Researcher: The target is the quercetin 2,3-dioxygenase C-terminal cupin domain-containing protein from Saccharicrinis fermentans, possibly just one domain of it: MWIYQDAWFNQGYFDKGVKINYLTHKQNNGVYLMVIEGSIQIAGEVLYKRDAIGITQAQNIQIKAQSECRLLLMETPMNW

The starting design is a 70-residue minibinder: MEITRAKVENMADAFEFMVKLMAKNSGKRKPKVIVFKAEDEELQKNKEEFREALKSAFKKNGFDVEIIFV

A model of the two together, with the target as the first chain:
């Protein structure tokens, strides 16, 4: 039996002050973000280059670019 | 909402961070194919490198999976 799982892999480049609302594609998915360049505010945390965060149990995730930034974001299922 | 934070040295380290959290929070079933939806042109140009790094990170954590970027 094949078990397929959909996932999402995104990069984004944002100017300072930009606010992003990331909506997960499924209710129980996890979101994993790495800051490649710059800094952001997310989930009450401040992340800089070489910081990563995993967020579960959330459908709308707000990200604010604290500086001009480049981000990697992955979304995966959690209920395999 | 539940959060986990870490320092990562590079892209492969970030993939392993993700996979370890997935393994910790996943159910009893193990996937065989994971299809990543990726619209970014830079990502598509490097997709083979990313596929191998992701597959390696999954393998290190007990998942023998095929990774497909679409």
């Amino acid at each position: 039996m094949w078990i397929y799982q959909d996932a999402w892999f995104n990069q984004g480049y944002f100017d300072k002050g930009v606010k992003i609302n990331y909506l997960t594609h499924k209710q129980n998915n996890g979101v994993y973000l790495m800051v490649i360049e710059g800094s952001i505010q997310i989930a009450g945390e401040v992340l800089y280059k070489r910081d990563a965060i995993g967020i579960t149990q959330a459908q709308n995730i707000q990200i604010k670019a604290q500086s001009e930034c480049r981000l990697l974001l992955m979304e995966t299922p959690m209920n395999w | 909402m539940e959060i986990t934070r870490a320092k990562v040295e590079n892209m492969a380290d970030a993939f392993e961070f993700m996979v370890k959290l997935m393994a910790k929070n996943s159910g009893k079933r193990k996937p065989k194919v994971i299809v990543f939806k990726a619209e970014d042109e830079e990502l598509q140009k490097n997709k083979e490198e990313f596929r191998e790094a992701l597959k390696s990170a999954f393998k290190k954590n007990g998942f023998d999976v095929e990774i497909i970027f679409v």

How does it sit?

Modeller: The structures and binding effects are all computed estimates, not measurements. The binder's first strand pairs with the target backbone from R50 to T56, while binder R5 and K7 form salt bridges to nearby acids. Its second strand pairs with the target from I3 to F9. Between them, its first helix covers target Y32, M34, L72 and M74, and several binder residues gather around target W80.

Researcher: The first step is K37H. True or false: it would outperform the starting design in binding.

Modeller: True, it is predicted to, and it becomes the working design. On the second strand, the lysine lies against target W8 and makes backbone hydrogen bonds to target A7 and F9. Histidine keeps all that and adds packing and a hydrogen bond with target D6, so a compact polar ring seems to suit the spot. Elsewhere, binder E42 gains a hydrogen bond to target Q11, and binder F36 leaves target F9.

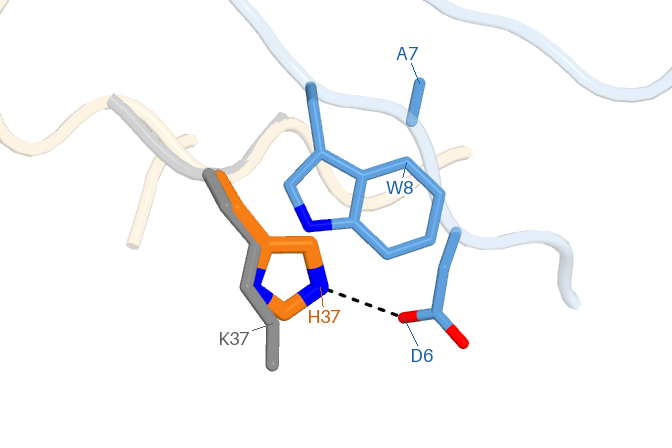
K37H near target D6, A7 and W8, with the old side chain gray, the new one orange and target residues blue. Throughout, dashed lines are the polar contacts of just the one model drawn; the text counts only contacts that most of the models share.

Researcher: Is binding enhanced by R29H?

Modeller: No, predicted binding is essentially unaltered, so R29 stays. Either side chain at this loop position rests against target W80, which suggests that contact doesn't need arginine specifically.

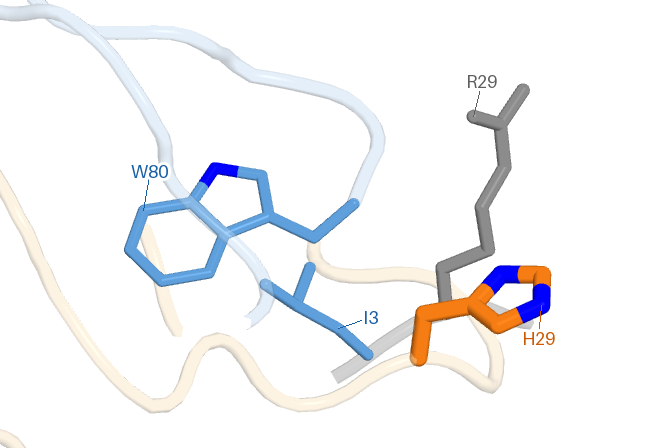
R29H beside target I3 and W80.

Researcher: Is R5E something I'd regret ordering?

Modeller: Probably; modelled binding gets worse. This first-strand arginine forms salt bridges with target E45 and D51, hydrogen-bonds to the backbone of target V46 and touches target L47. Glutamate gives those up and sits against target E45 and I53. Putting a negative charge beside that acid likely adds repulsion to the loss.

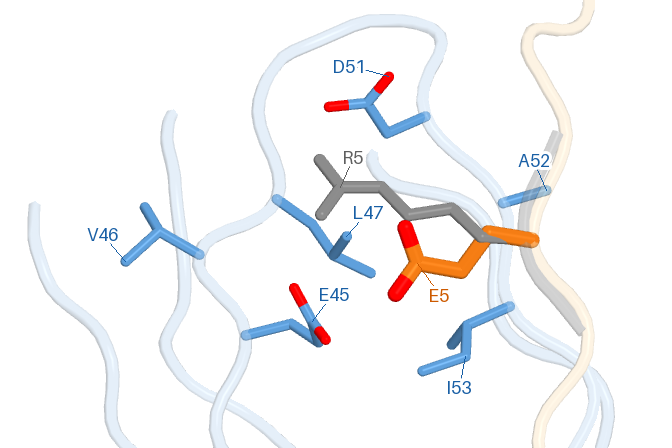
R5E among target E45, V46, L47, D51 and I53.

Researcher: Would A14K, F15Y, N25F and S26A together make a stronger or a weaker candidate?

Modeller: Neither; the prediction is about equivalent, and none is kept. In the first helix, K14 reaches target L72 as well as M34, while Y15 keeps target F9 but loses M74. In the following loop, F25 trades target M78 for Y32 and T56, and position 26 still only grazes the target. Binder E9 also loses its salt bridge to target R50. Gains and losses may cancel, but I can't separate them.

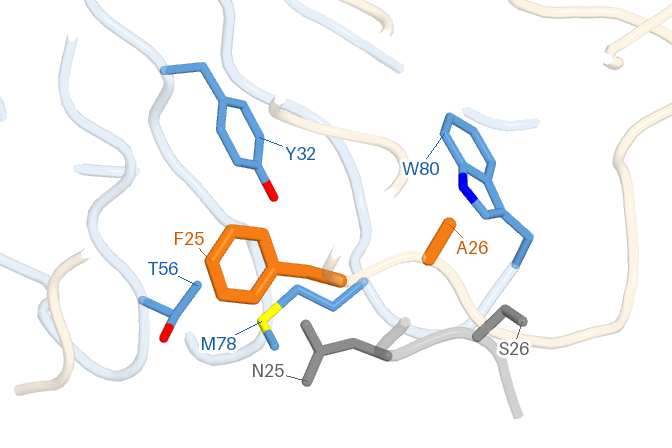
N25F and S26A with target Y32, T56, M78 and W80.

Researcher: How would you categorise the effect of A38W on affinity?

Modeller: As affinity-reducing, by prediction. The loop alanine hardly reaches target F9, and tryptophan does pack there. However, binder I34, E42 and L43 lose their contacts with target W80, Y13 and N10, respectively. Although other contacts appear, the bulky ring may unsettle the surrounding fit.

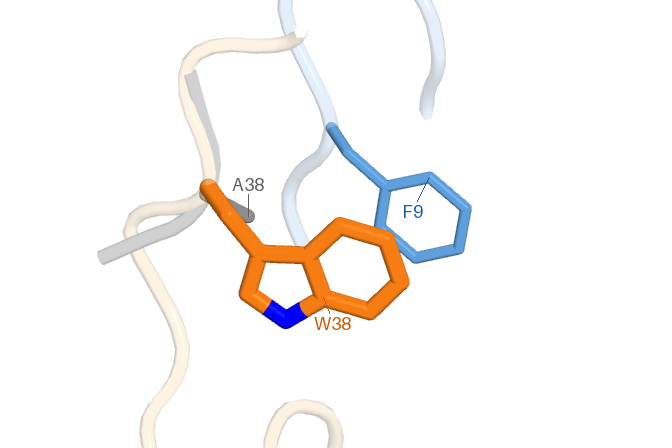
A38W next to target F9.

Researcher: Is binding gained or reduced with F15L, K32M, I34S and E42F?

Modeller: Reduced, in the prediction. L15 keeps target M74 but loses F9. On the second strand, M32 lies against target I3 and W80, while the small S34 lets go of that tryptophan. In the second helix, F42 touches target Q11 but cannot make glutamate's hydrogen bonds to target Q11 and Y13 or its salt bridge to target R70. Any of these losses could contribute.

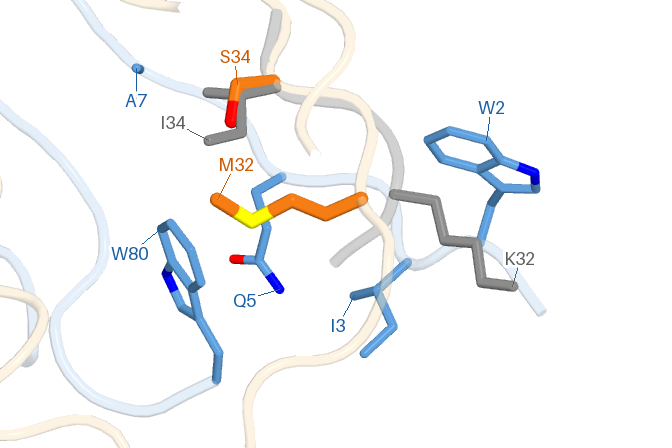
K32M and I34S with target I3, Q5 and W80.

Researcher: True or false: combining F17Y, K28Y, I34V and E66R would outperform the working design.

Modeller: False, it is expected to underperform by a wide margin. Beforehand, F17 in the first helix covers target A52, I53 and G54, and I34 meets target W80. The loop's K28 and the third strand's E66 have no consistent partner. The variant cannot be placed reliably, so there are no new contacts to explain the drop.

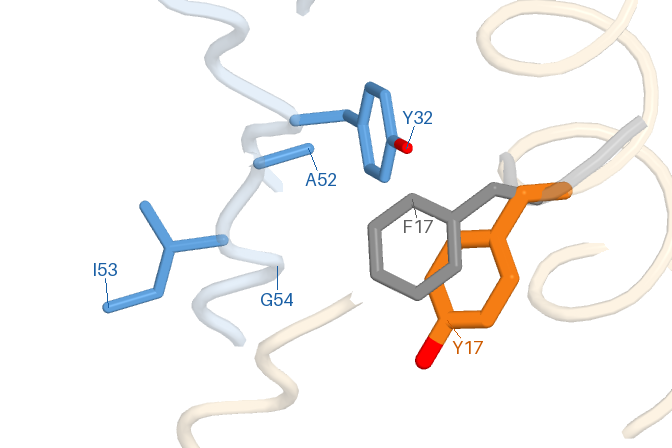
F17Y with target Y32, A52, I53 and G54.

Researcher: Does the single replacement T4V enhance binding?

Modeller: No, computed binding is greatly diminished. The first-strand threonine pairs through its backbone with target G54, and the variant has no dependable binding position. Valine is similar in size and offers the same backbone groups, so the contacts don't explain this.

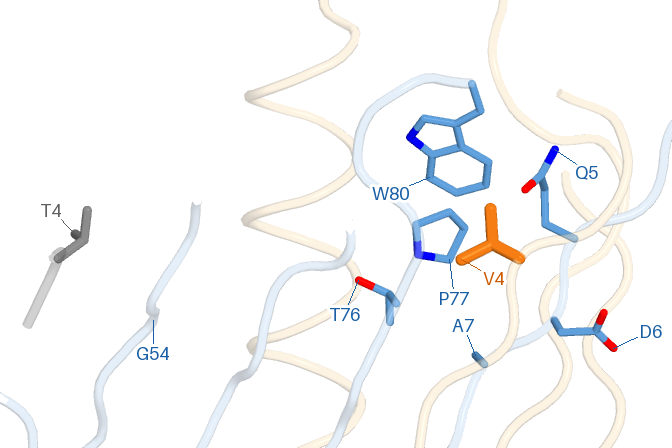
T4V laid onto the earlier design's pose, with target residues including Q5, G54 and W80.

Researcher: Would I regret ordering M22L?

Modeller: Not really; predicted binding is about unchanged, and M22 stays. Methionine in the first helix touches target T76 and W80. Leucine keeps both and adds target M78, so either hydrophobic side chain appears adequate.

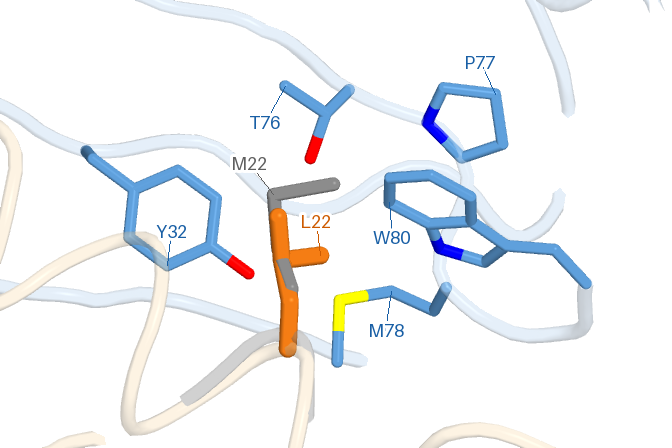
M22L near target T76, M78 and W80.

Researcher: Is a variant with I3R, K7E, E42M and L43F a stronger or a weaker candidate?

Modeller: Far weaker, the prediction suggests. On the first strand, R3 gains a salt bridge to target E45 but leaves target A43, and E7 loses lysine's bridge to target D51. In the second helix, M42 gives up glutamate's polar contacts, while F43 swaps target N10 for L72. The bridge from binder E9 to target R50 goes too. The lost charge pairing plausibly outweighs the gains, though no replacement is isolated.

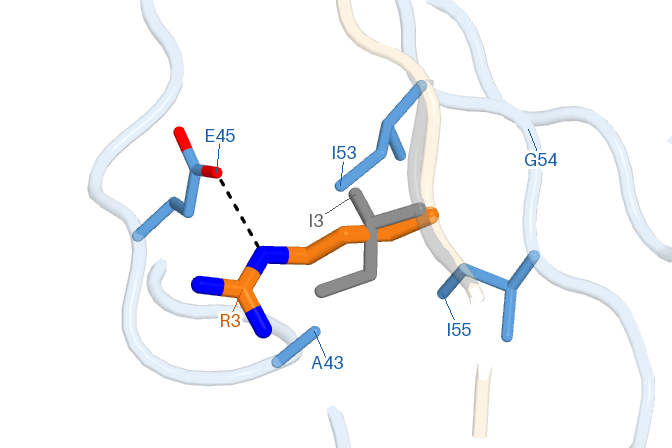
I3R with target A43, E45 and I53.

Researcher: Categorise F58L: affinity-enhancing, reducing or neutral.

Modeller: Affinity-reducing, as modelled. This second-helix phenylalanine only brushes target W80. Leucine makes no lasting contact, and binder F63 now meets that tryptophan. So small an interface change explains little; perhaps the ring supports the binder's own fold.

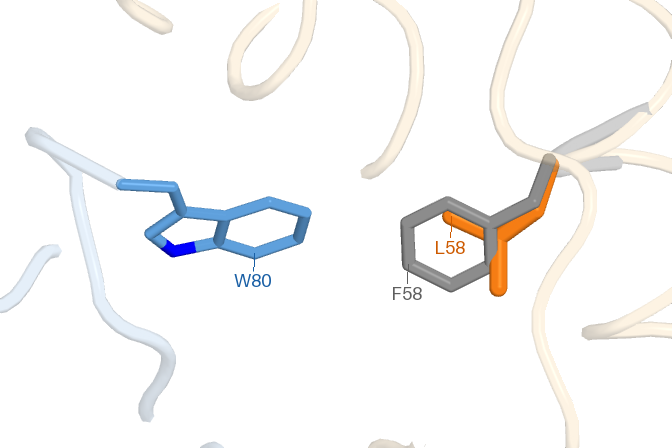
F58L with target W80.

Researcher: Do K28A, F36W, H37N and D40R bring a gain or a reduction in binding?

Modeller: A large predicted reduction. In the working design, F36 touches target A7, H37 engages target D6 and W8, and the loop's D40 hydrogen-bonds to target Q11, while K28 has no regular partner. The variant's placement is too uncertain to read. Disturbing the end of the second strand is one possible cause.

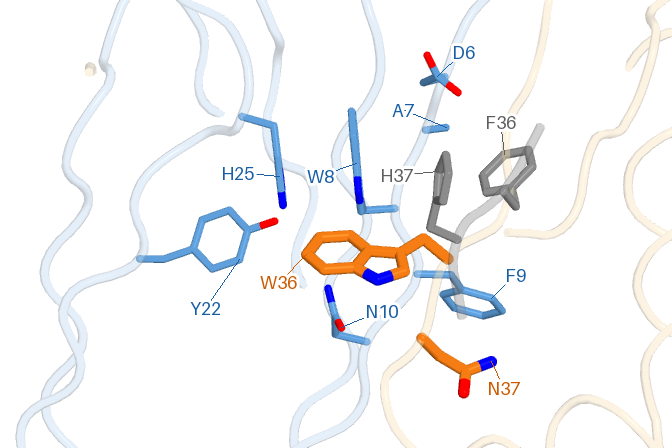
F36W and H37N laid onto the earlier design's pose, near target D6, A7, W8 and F9.

Researcher: True or false: A14F would beat the working design at binding.

Modeller: True, according to the prediction, and it is carried forward. From the first helix, alanine reaches only target M34. Phenylalanine spans target Y32, L33, M34, A52 and M74, and binder F36 now meets target M74 too. The ring apparently fills a hydrophobic hollow that alanine leaves open.

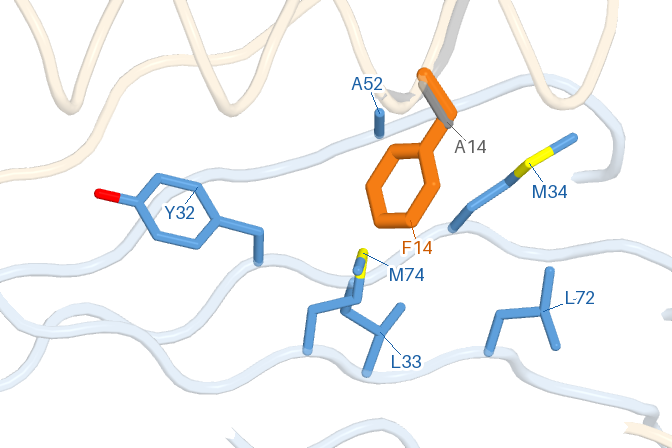
A14F among target Y32, L33, M34, A52 and M74.

Researcher: From there, is binding enhanced by F14L?

Modeller: No, it is computed to be essentially unaltered, so F14 stays. Leucine keeps target M34 and M74, loses target Y32, L33 and A52, and picks up target L72. I infer that hydrophobic bulk matters more here than aromaticity.

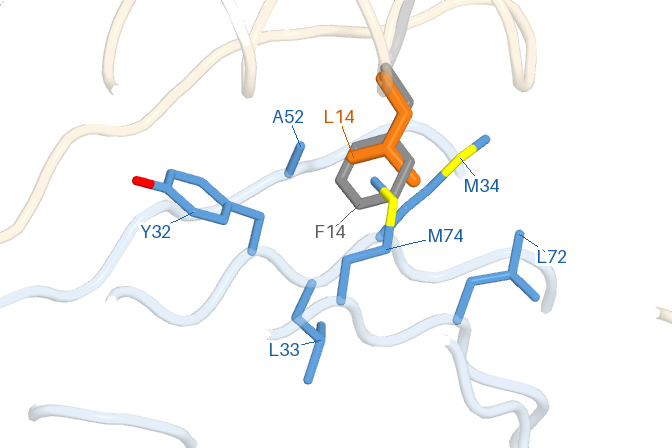
F14L among target Y32, M34, L72 and M74.

Researcher: Would I regret an order combining V8I, F14Y, F36S and F50M?

Modeller: Probably; expected binding gets far worse. I8 on the first strand keeps valine's contacts, and M50 in the second helix still touches target F9. Y14 hydrogen-bonds to the backbone of target Y32 and M74 but leaves A52, while S36 trades target A7 and M74 for F9. Burying a hydroxyl or removing aromatic bulk might be costly, but the contacts single out no cause.

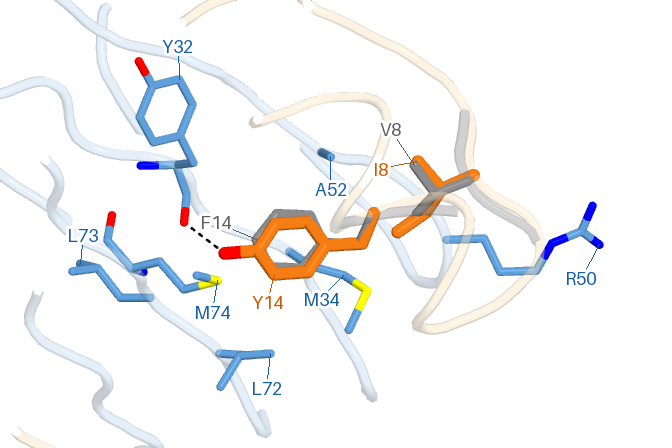
F14Y and V8I with target Y32, M34, R50, A52 and M74.

Researcher: Would T4Y, N10S, P31G and K32V give a stronger or a weaker candidate?

Modeller: Stronger, it seems from the prediction, and all four join the working design. Binder Y4 keeps the backbone pairing with target G54, and loop position 10 still just skims target M34. G31 gives up proline's contact with target W80 and takes over the backbone bond to target I3 from position 32, where valine now nestles against both. Binder S26 and K28 gain hydrogen bonds to target M78 and W80, respectively, though binder M1 and N25 lose some packing. The loop may fit the target's ends better, but no single replacement can take the credit.

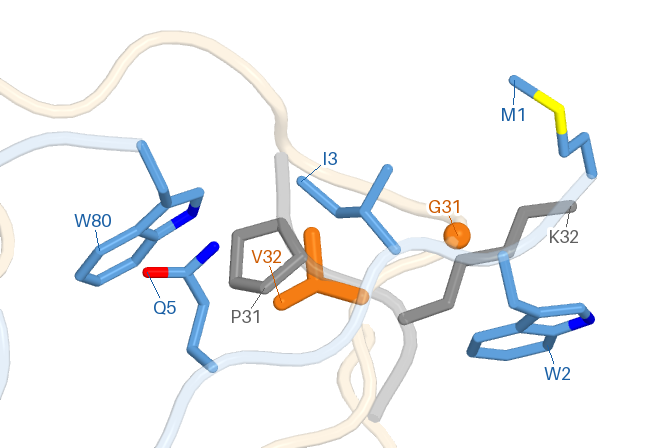
K32V and P31G near target W2, I3 and W80.

Researcher: Which affinity category fits V8A?

Modeller: Affinity-neutral, as computed, so V8 remains. Alanine loses valine's packing against target R50 and A52, but still touches target M34 and pairs with the backbone of target R50. That may be enough at this end of the first strand.

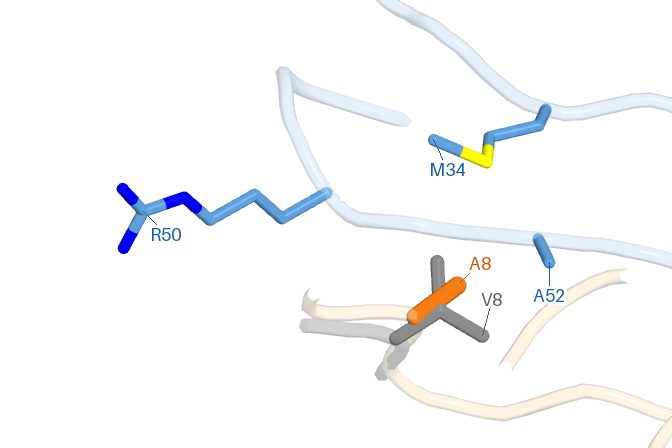
V8A with target M34, R50 and A52.

Researcher: Is binding gained or reduced with E2Q?

Modeller: Neither; it is predicted to be about the same, and E2 stays. Glutamine loses contact with target Q57 but preserves the first strand's backbone pairing with target T56, so the charge seems dispensable. Hydrogen bonds from binder S26 and G27 to the target's tail also drop out without evident cost.

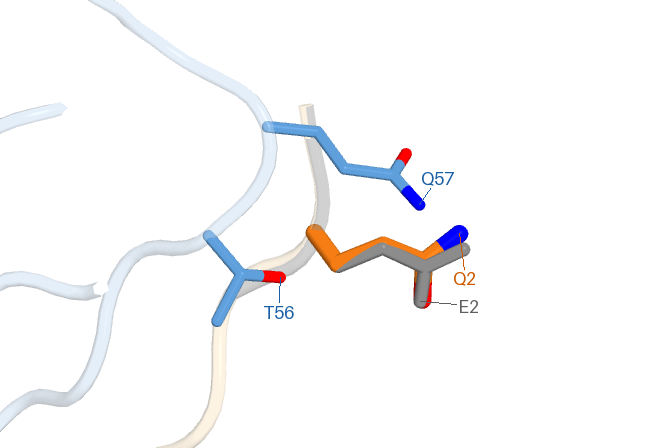
E2Q beside target T56 and Q57.

Researcher: Which design comes out best overall?

Modeller: The one carrying T4Y, N10S, A14F, P31G, K32V and K37H. It is predicted to bind far better than the start, with a confidently modelled interface: MEIYRAKVESMADFFEFMVKLMAKNSGKRKGVVIVFHAEDEELQKNKEEFREALKSAFKKNGFDVEIIFV

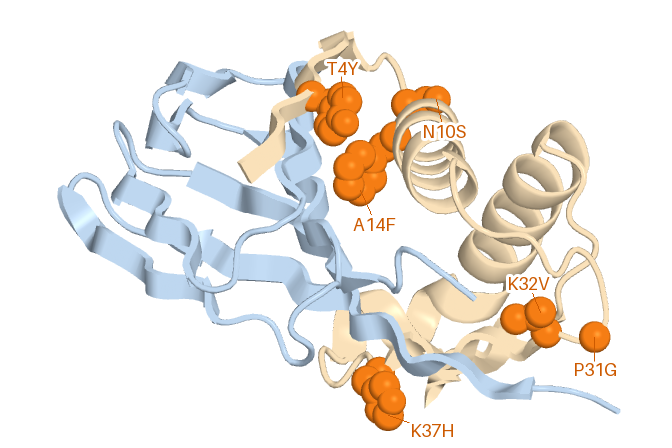
The final complex, with the target pale blue, the binder pale orange and side chains that differ from the start as orange spheres.

Researcher: What does this target want from a binder?

Modeller: The predictions favor two strands pairing with the target's backbone, from binder positions 2 to 8 and 31 to 37, with a hydrophobic helix between them. Single replacements support arginine at 5 facing target E45 and D51, phenylalanine or leucine at 14 against target M34 and M74, and histidine at 37 beside target D6 and W8. Glycine at 31 and valine at 32, near target I3 and W80, are favored only as part of a group. Positions 2, 8, 22 and 29 tolerate the modest changes tried.

The predictions argue against glutamate at 5, valine at 4, tryptophan at 38 and leucine at 58. Keeping the charged K7 and E42 and the aromatic F36 on the binder also looks prudent, though that evidence comes only from combined replacements.